The starting design was a 119-residue nanobody (VHH) directed at a SnoaL-like domain-containing protein from Actinomycetes. All structures and binding effects described here were predicted by computation, and none were measured.

Target sequence: MNTHHTTDASKAVVQAYMDTLMQGDMDALRAFFDSDTTWTLAGDLPLSGTWTGPDEILGEFVPAMLSRLVPESMEFEIEGLLGEGEHVLAEWNTRGLARAGGRYDQHCLAIFTIRNGRITAVREHLDTLHAKTVVFA

Starting binder sequence: QWQLVESGGGLVQAGGSLRLSCTASGFTGEIRVMGWYRQTAGNEREWVAFIRSKLKPAYADSVKGRFTISRDNAKNTVYLQMNSLKPEDTAVYYCATDVKEGGKFTLYWGQGTPVTVSS

Structure prediction before any mutation:
Amino acid sequence: MNTHHTTDASKAVVQAYMDTLMQGDMDALRAFFDSDTTWTLAGDLPLSGTWTGPDEILGEFVPAMLSRLVPESMEFEIEGLLGEGEHVLAEWNTRGLARAGGRYDQHCLAIFTIRNGRITAVREHLDTLHAKTVVFA
Amino acid sequence: QWQLVESGGGLVQAGGSLRLSCTASGFTGEIRVMGWYRQTAGNEREWVAFIRSKLKPAYADSVKGRFTISRDNAKNTVYLQMNSLKPEDTAVYYCATDVKEGGKFTLYWGQGTPVTVSS
């Protein structure tokens, strides 16, 4: 298998996923996942752990993470993508305003695993103190 | 020196209307979002409405259909038209603006304008 070809294809999937997220097309996001895709949030937050499948990830995890934020205020900014074969390290900023006042300004890093043009796993890291202060306070 | 100058508060009977305004000046950065929060004594601050450049305004469920936010970009002024006011709308209303300055994001607050809705 040509590693350069696989790397380019994997990065393209993650770029398309991030573009879809930035456009706010939530229904289209589901097409990027398999039924058994895992999303793992590191740390000791109430929502830390592993979420499986698009119903859990998009229907439970994401809304719960955003529960104290104003969704219409959220912005995402990609800092970069680094790839190696099926794996893509993504850096991005997630910014928004809290319902109770305050600013969420999170720097996120995650490793995406891509197979057959789909995301099969995501391992996400972020500033847990900031998330605890703004989202889980 | 930056300023957020709020006006338009006061006392009104239930069912009445008020129009709040907030003018931003002196910011060197890009104003991303302008809007309103409100707070009653003993409760946490509550988001009311936001407006961003080129996007639809957003409203808290409790005010949808009754409040309208608009912006005059030439004046850097945001307005909150509050119709069909209820006693539950009684609060101090705070203008808030999120500003990007040199890669840094800061949320700035006005001093607040009291609104009282009598039953």
């Amino acid at each position: 298998m040509n590693t350069h070809h696989t790397t380019d294809a994997s990065k393209a999937v993650v770029q398309a996923y991030m573009d879809t997220l930035m456009q706010g097309d939530m229904d289209a996001l589901r097409a990027f996942f398999d039924s058994d895709t895992t999303w793992t949030l590191a740390g000791d937050l109430p929502l830390s752990g592993t979420w499986t499948g698009p119903d859990e990830i998009l229907g439970e995890f994401v809304p719960a993470m955003l529960s104290r934020l104003v969704p219409e205020s959220m912005e995402f900014e990609i800092e970069g993508l680094l790839g190696e074969g099926e794996h893509v390290l993504a850096e991005w900023n997630t910014r928004g305003l809290a319902r109770a006042g305050g600013r969420y300004d999170q720097h996120c890093l995650a490793i995406f695993t891509i197979r057959n043009g789909r995301i099969t796993a995501v391992r996400e890291h972020l500033d847990t103190l900031h998330a605890k202060t703004v989202v889980f306070a | 020196q930056w300023q957020l100058v709020e006006s338009g508060g006061g006392l009104v009977q239930a069912g009445g209307s008020l129009r709040l305004s907030c003018t931003a000046s002196g910011f060197t950065g890009e104003i991303r979002v302008m809007g309103w929060y409100r707070q009653t004594a003993g409760n946490e601050r509550e988001w009311v409405a936001f407006i961003r450049s080129k996007l639809k305004p957003a409203y808290a469920d409790s005010v949808k259909g009754r409040f309208t936010i608009s912006r005059d970009n030439a004046k850097n002024t945001v307005y909150l038209q509050m119709n069909s006011l209820k006693p539950e709308d009684t609060a101090v209303y705070y203008c808030a603006t999120d500003v990007k300055e040199g890669g840094k994001f800061t949320l700035y607050w006005g001093q607040g304008t009291p609104v009282t809705v009598s039953s």

Residues are numbered sequentially along each chain, without an antibody numbering scheme. The binder sat across two stretches of the target, V70 to E75 and R95 to R103. Target L97, on a strand, formed a hydrophobic centre surrounded by binder V33 in CDR1, F50 in CDR2, and D98 and L107 in CDR3. Salt bridges joined binder R32 and R52 to target E75, and binder D98 to target R103. The framework also took part, with binder Y37, W47 and W109 lying along target A98 to G101.

## Candidate 1: D98Q

Predicted binding deteriorated sharply after D98Q, and the starting design remained the incumbent. Binder D98 had rested against target L97 and R103 and paired its negative charge with that arginine. Glutamine is neutral and longer, so loss of the salt bridge was a likely cause, although the variant could not be placed reliably on the target.

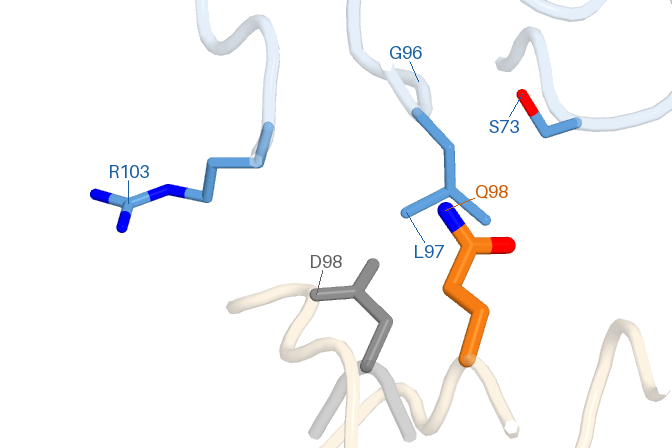
D98Q beside target S73, G96, L97 and R103, with the old side chain in gray, the new one in orange and target residues in blue. These views use one predicted model apiece and draw its polar contacts as dashes; the discussion ignores those that don't recur across predictions.

## Candidate 2: L107I

Introducing L107I lowered the predicted affinity, and the substitution was not kept. Binder L107 had lain against target L97 and G102. Isoleucine is similarly hydrophobic but branches closer to the backbone, which may have fitted less well here. The variant's position was too uncertain to check this.

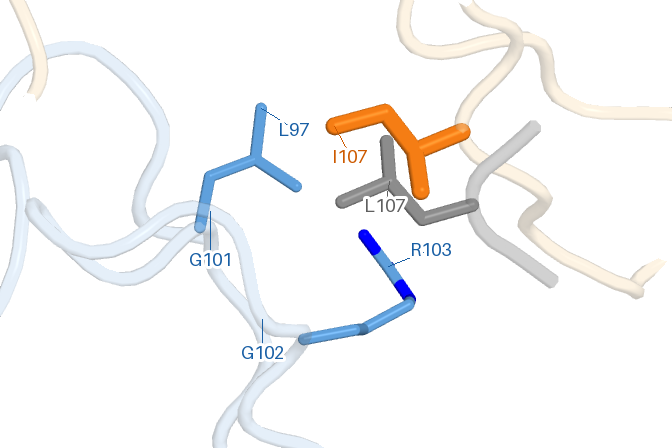
L107I with target L97, G101, G102 and R103.

## Candidate 3: V33F

The V33F variant brought no clear gain or loss in modelled binding, so valine stayed. Binder V33 had touched target L97, and the larger phenylalanine reached target S73 as well. Elsewhere, binder E44 met target A100, while binder D98 lost contact with target L97. The position apparently had room for a ring, but the added contacts gave no net benefit.

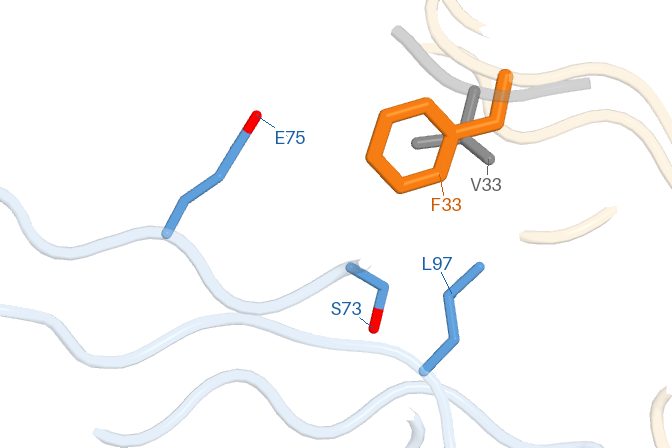
V33F near target S73, E75 and L97.

## Candidate 4: F105V

Predicted affinity was severely compromised by F105V, which was discarded. Binder F105, in CDR3, had leaned on target R95 and R103 and made a backbone hydrogen bond to the latter. No dependable arrangement emerged for the variant. An aromatic ring offers a broad face to arginine side chains, and valine was probably too small to replace it.

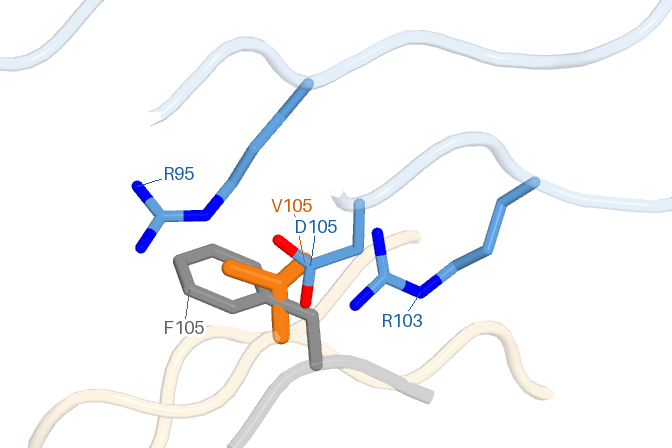
F105V with target R95, R103 and D105.

## Candidate 5: F105I

Computed binding deteriorated after F105I, leaving the incumbent unchanged. Isoleucine, one carbon larger than valine, cost less but also yielded no trustworthy model of the complex. Together, the two results suggested that a branched aliphatic side chain was a poor substitute for a ring against target R95 and R103.

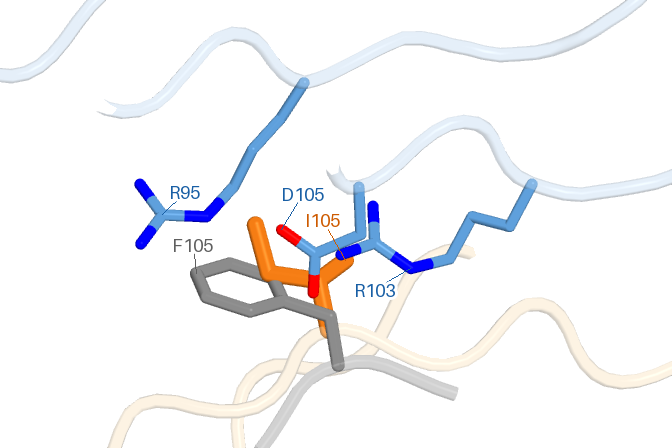
F105I laid onto the earlier design's pose, beside target R95, R103 and D105.

## Candidate 6: F105Y

Introducing F105Y raised the predicted affinity, and this candidate became the incumbent. Binder Y105 still lay against target R95 and R103, though the backbone hydrogen bond was gone. Binder E44 gained a contact with target A100, as it had without benefit in V33F. Tyrosine keeps the ring and adds a hydroxyl, which plausibly suited these charged surroundings, but the contacts alone did not explain the gain.

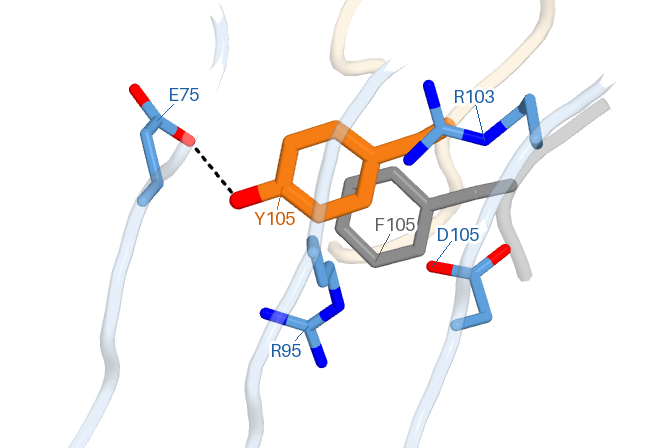
F105Y among target E75, R95, R103 and D105.

## Candidate 7: R32W

The R32W variant was predicted to bind far worse and was dropped. In the incumbent, binder R32 in CDR1 lay against target E75, formed a salt bridge with it and hydrogen-bonded to the backbone of target S73. It also sat near the like charge of target R103. Tryptophan would remove that repulsion, but losing the salt bridge or adding a rigid ring probably mattered more. Its own contacts could not be established.

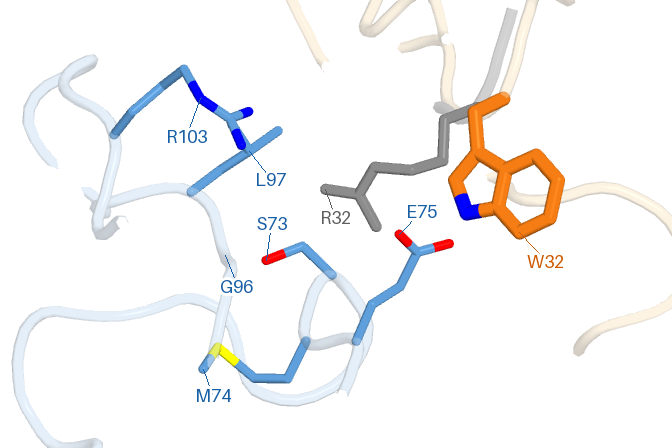
R32W superimposed on the earlier design's pose, with target S73, E75, L97 and R103 among the residues drawn.

## Candidate 8: A58H

Expected affinity was badly compromised by A58H, so alanine was retained. Binder A58, in CDR2, had sat against target E72 in a helical segment. The variant had no reliable placement, leaving the cause uncertain, but a histidine ring may have crowded a spot that suited a methyl group.

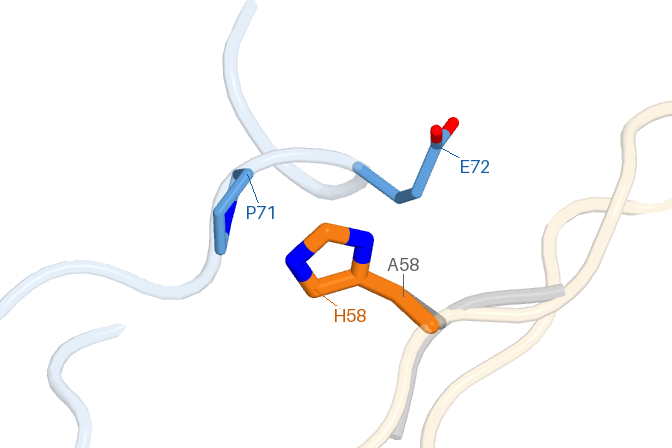
A58H next to target P71 and E72.

## Candidate 9: D98Q

Predicted binding again fell steeply after D98Q, this time in the design carrying Y105, and the incumbent stood. Binder D98 had still touched target L97 and formed its salt bridge with target R103, while glutamine once more gave no settled complex. The tyrosine evidently did not compensate for losing the aspartate.

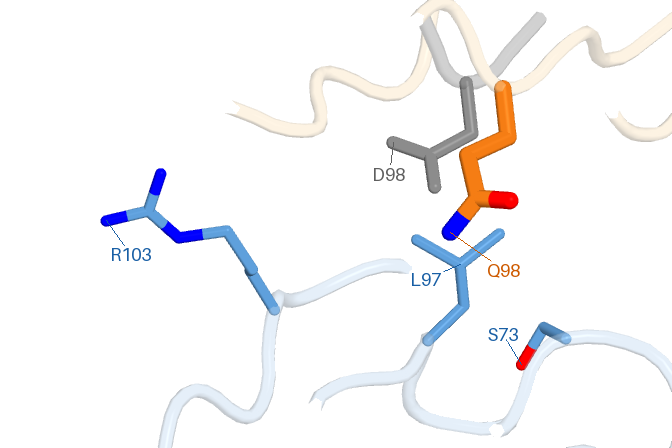
D98Q with target S73, L97 and R103.

## Candidate 10: L55G

Introducing L55G increased the computed affinity, and it was carried forward alongside F105Y. Neither leucine nor glycine at this CDR2 position made a persistent contact with the target, so the contacts offered no explanation. Glycine permits backbone shapes that other residues disfavour and may have eased the loop, but that remained conjecture.

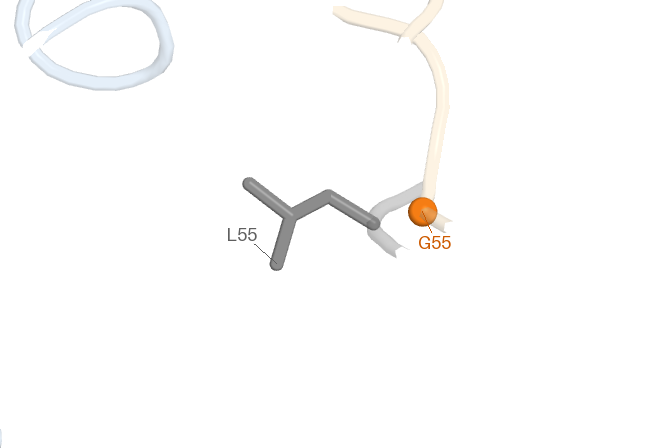
L55G with the old binder laid onto the new pose and no target residue close enough to draw.

## Candidate 11: F50L

The F50L variant was predicted to bind better and became the incumbent, retaining L55G and F105Y. Binder F50 had touched target V70, S73 and L97, whereas L50 touched only V70. The gain therefore came with less contact. The smaller hydrophobic side chain may have let its neighbours settle more comfortably around target L97, though the contacts did not establish this.

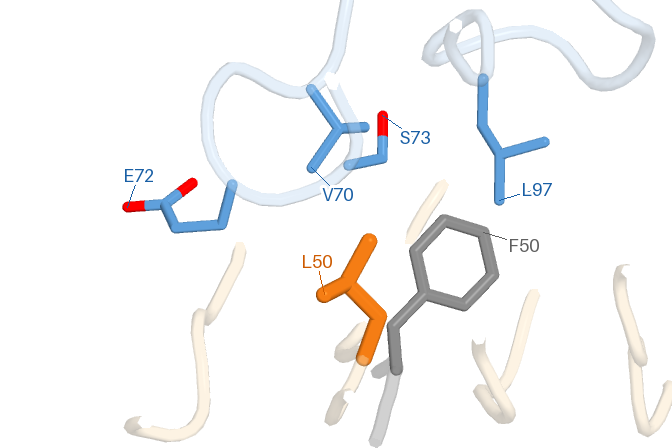
F50L beside target V70, E72, S73 and L97.

## Candidate 12: D98G

Modelled affinity was heavily compromised by D98G, which was set aside. Glycine removed the side chain that had touched target L97 and paired with target R103, and the variant could not be positioned with confidence. As with glutamine, the missing charge was a likely cause, perhaps compounded here by a looser CDR3.

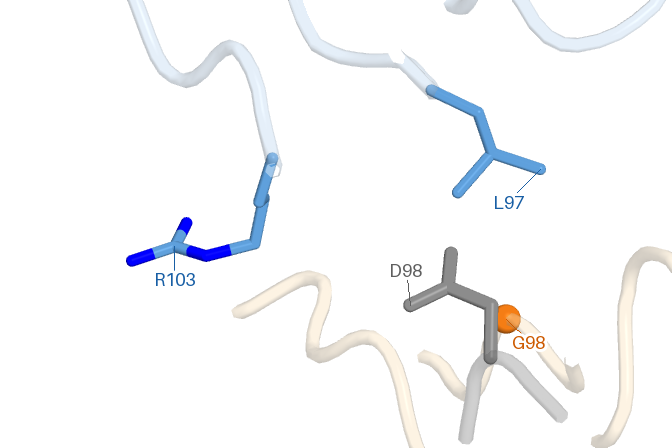
D98G with target L97 and R103.

## Candidate 13: L107I

Predicted binding remained comparable after L107I, and the incumbent kept its leucine. Both side chains rested on target L97, G102 and R103, consistent with an even exchange. The same substitution had been harmful in the starting design, so tolerance for the different branching seemed to depend on the rest of the binder.

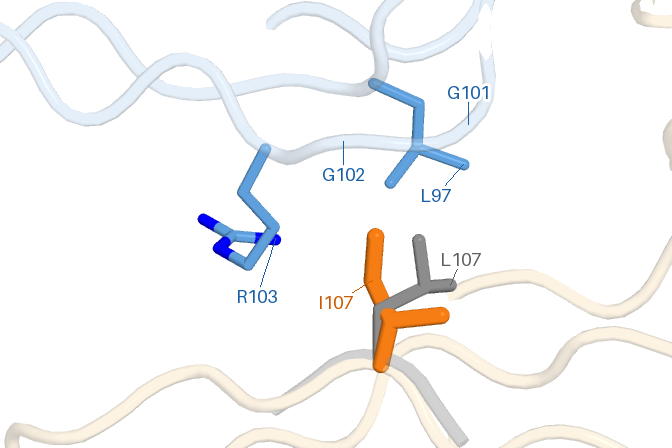
L107I alongside target L97, G101, G102 and R103.

## Candidate 14: D98N

Introducing D98N greatly lowered the expected affinity, and it was rejected. Binder N98 still touched target L97 but made no salt bridge. Binder Y105 and L107 also lost their packing against target R103. Y105 gained a backbone hydrogen bond to that arginine, and binder R32 was no longer close to its like charge, but these changes did not compensate. Because asparagine nearly matches aspartate in shape, this was the clearest sign that the charge mattered, possibly by holding target R103 where other CDR3 residues could meet it.

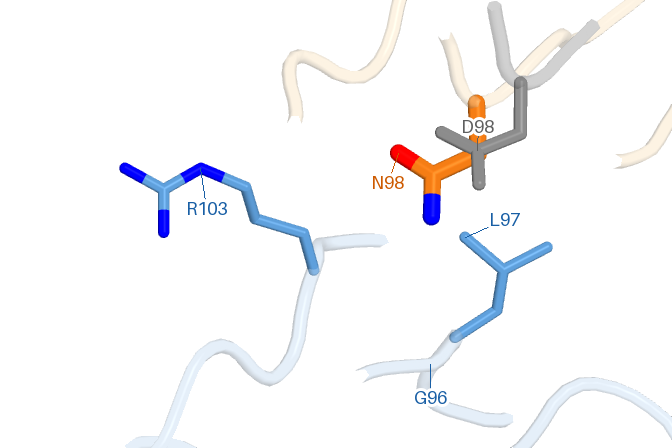
D98N near target G96, L97 and R103.

## Candidate 15: D98Y

The D98Y variant bound worse in the prediction and was not adopted. Binder Y98 lay against target G96, L97 and R103 and hydrogen-bonded to the backbone of target G96 and Y104. Binder R52 gained packing against target E75, and binder R32 was no longer near target R103. However, the salt bridge to that arginine disappeared, as did its packing with binder Y105 and L107. The new contacts may explain why tyrosine cost less than the other replacements for D98.

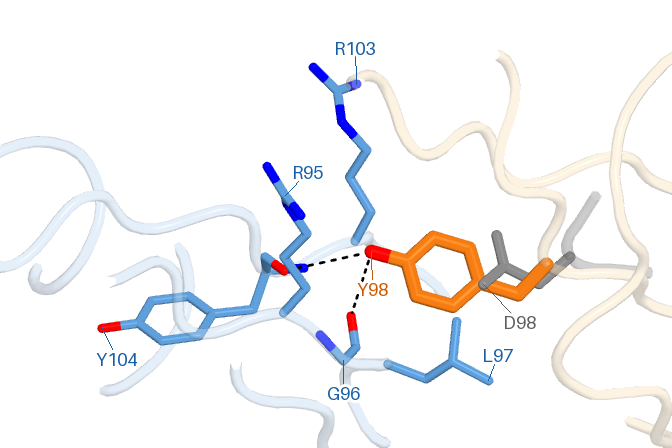
D98Y among target R95, G96, L97, R103 and Y104.

## Candidate 16: L107W

Computed affinity was severely compromised by L107W, and leucine stayed. Binder L107 had fitted against target L97, G102 and R103, where the glycine allows a close approach to the strand. Tryptophan was probably too bulky for that space, although no reliable structure was available to show a clash.

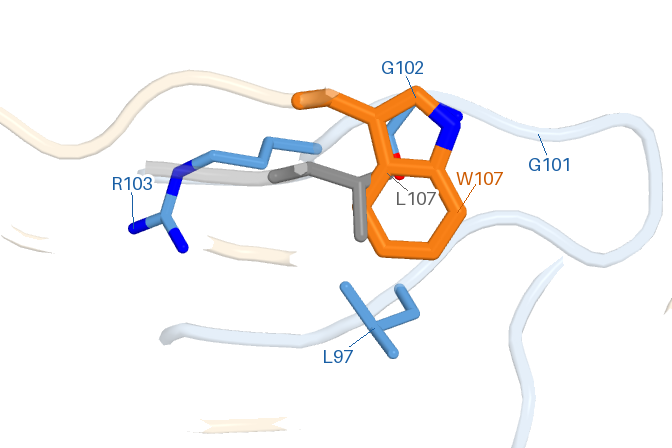
L107W with target L97, G101, G102 and R103.

## Candidate 17: A58K

Predicted binding deteriorated greatly after A58K, and the incumbent was retained. Binder K58 preserved alanine's contact with target E72 and added a salt bridge to it, so the contacts did not account for the loss. Taken with A58H, the result suggested that this position needed a small residue, and that a charge pair could not repay the cost of accommodating a long side chain.

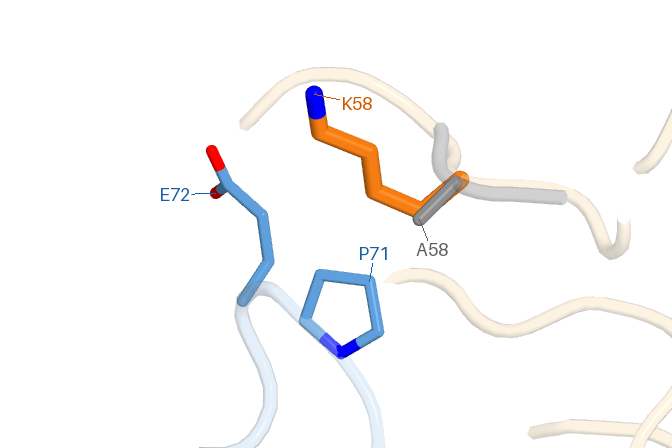
A58K beside target P71 and E72.

## The final design

The best design overall was candidate 11, carrying F50L, L55G and F105Y. It was predicted to bind far better than the start, and its interface was modelled with moderate confidence. In that model, binder Y105 also made a hydrogen bond to target E75, a possible advantage of its hydroxyl.

Final binder sequence: QWQLVESGGGLVQAGGSLRLSCTASGFTGEIRVMGWYRQTAGNEREWVALIRSKGKPAYADSVKGRFTISRDNAKNTVYLQMNSLKPEDTAVYYCATDVKEGGKYTLYWGQGTPVTVSS

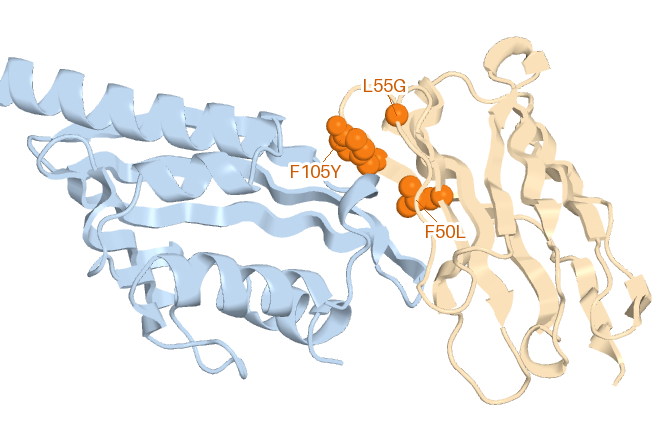
The whole final complex, with the target in pale blue, the binder in pale orange and the substitutions F50L, L55G and F105Y marked by orange spheres.

## What this target wants from a binder

The predictions favoured a binder that covered target L97 and met the charges of target R103 and E75. In CDR3, that meant aspartate at 98 to pair with target R103, an aromatic residue at 105, preferably tyrosine, against target R95 and R103, and a medium-sized aliphatic residue at 107. Leucine was the safer choice there, since isoleucine matched it only in the later design. Arginine was favoured at binder position 32, opposite target E75. Binder R52 and the framework residues Y37, W47 and W109 contacted the target in both the starting and final designs, but were never varied.

In CDR2 the predictions preferred the smaller of the side chains tried: leucine at 50 against target V70, glycine at 55 outside the contact surface, and alanine at 58 against target E72. They disfavoured removing the charge at binder positions 98 or 32, replacing the ring at 105 with a branched aliphatic group, and adding bulk at 58 or 107. Extra contacts alone, even a new salt bridge, were not enough to improve predicted binding.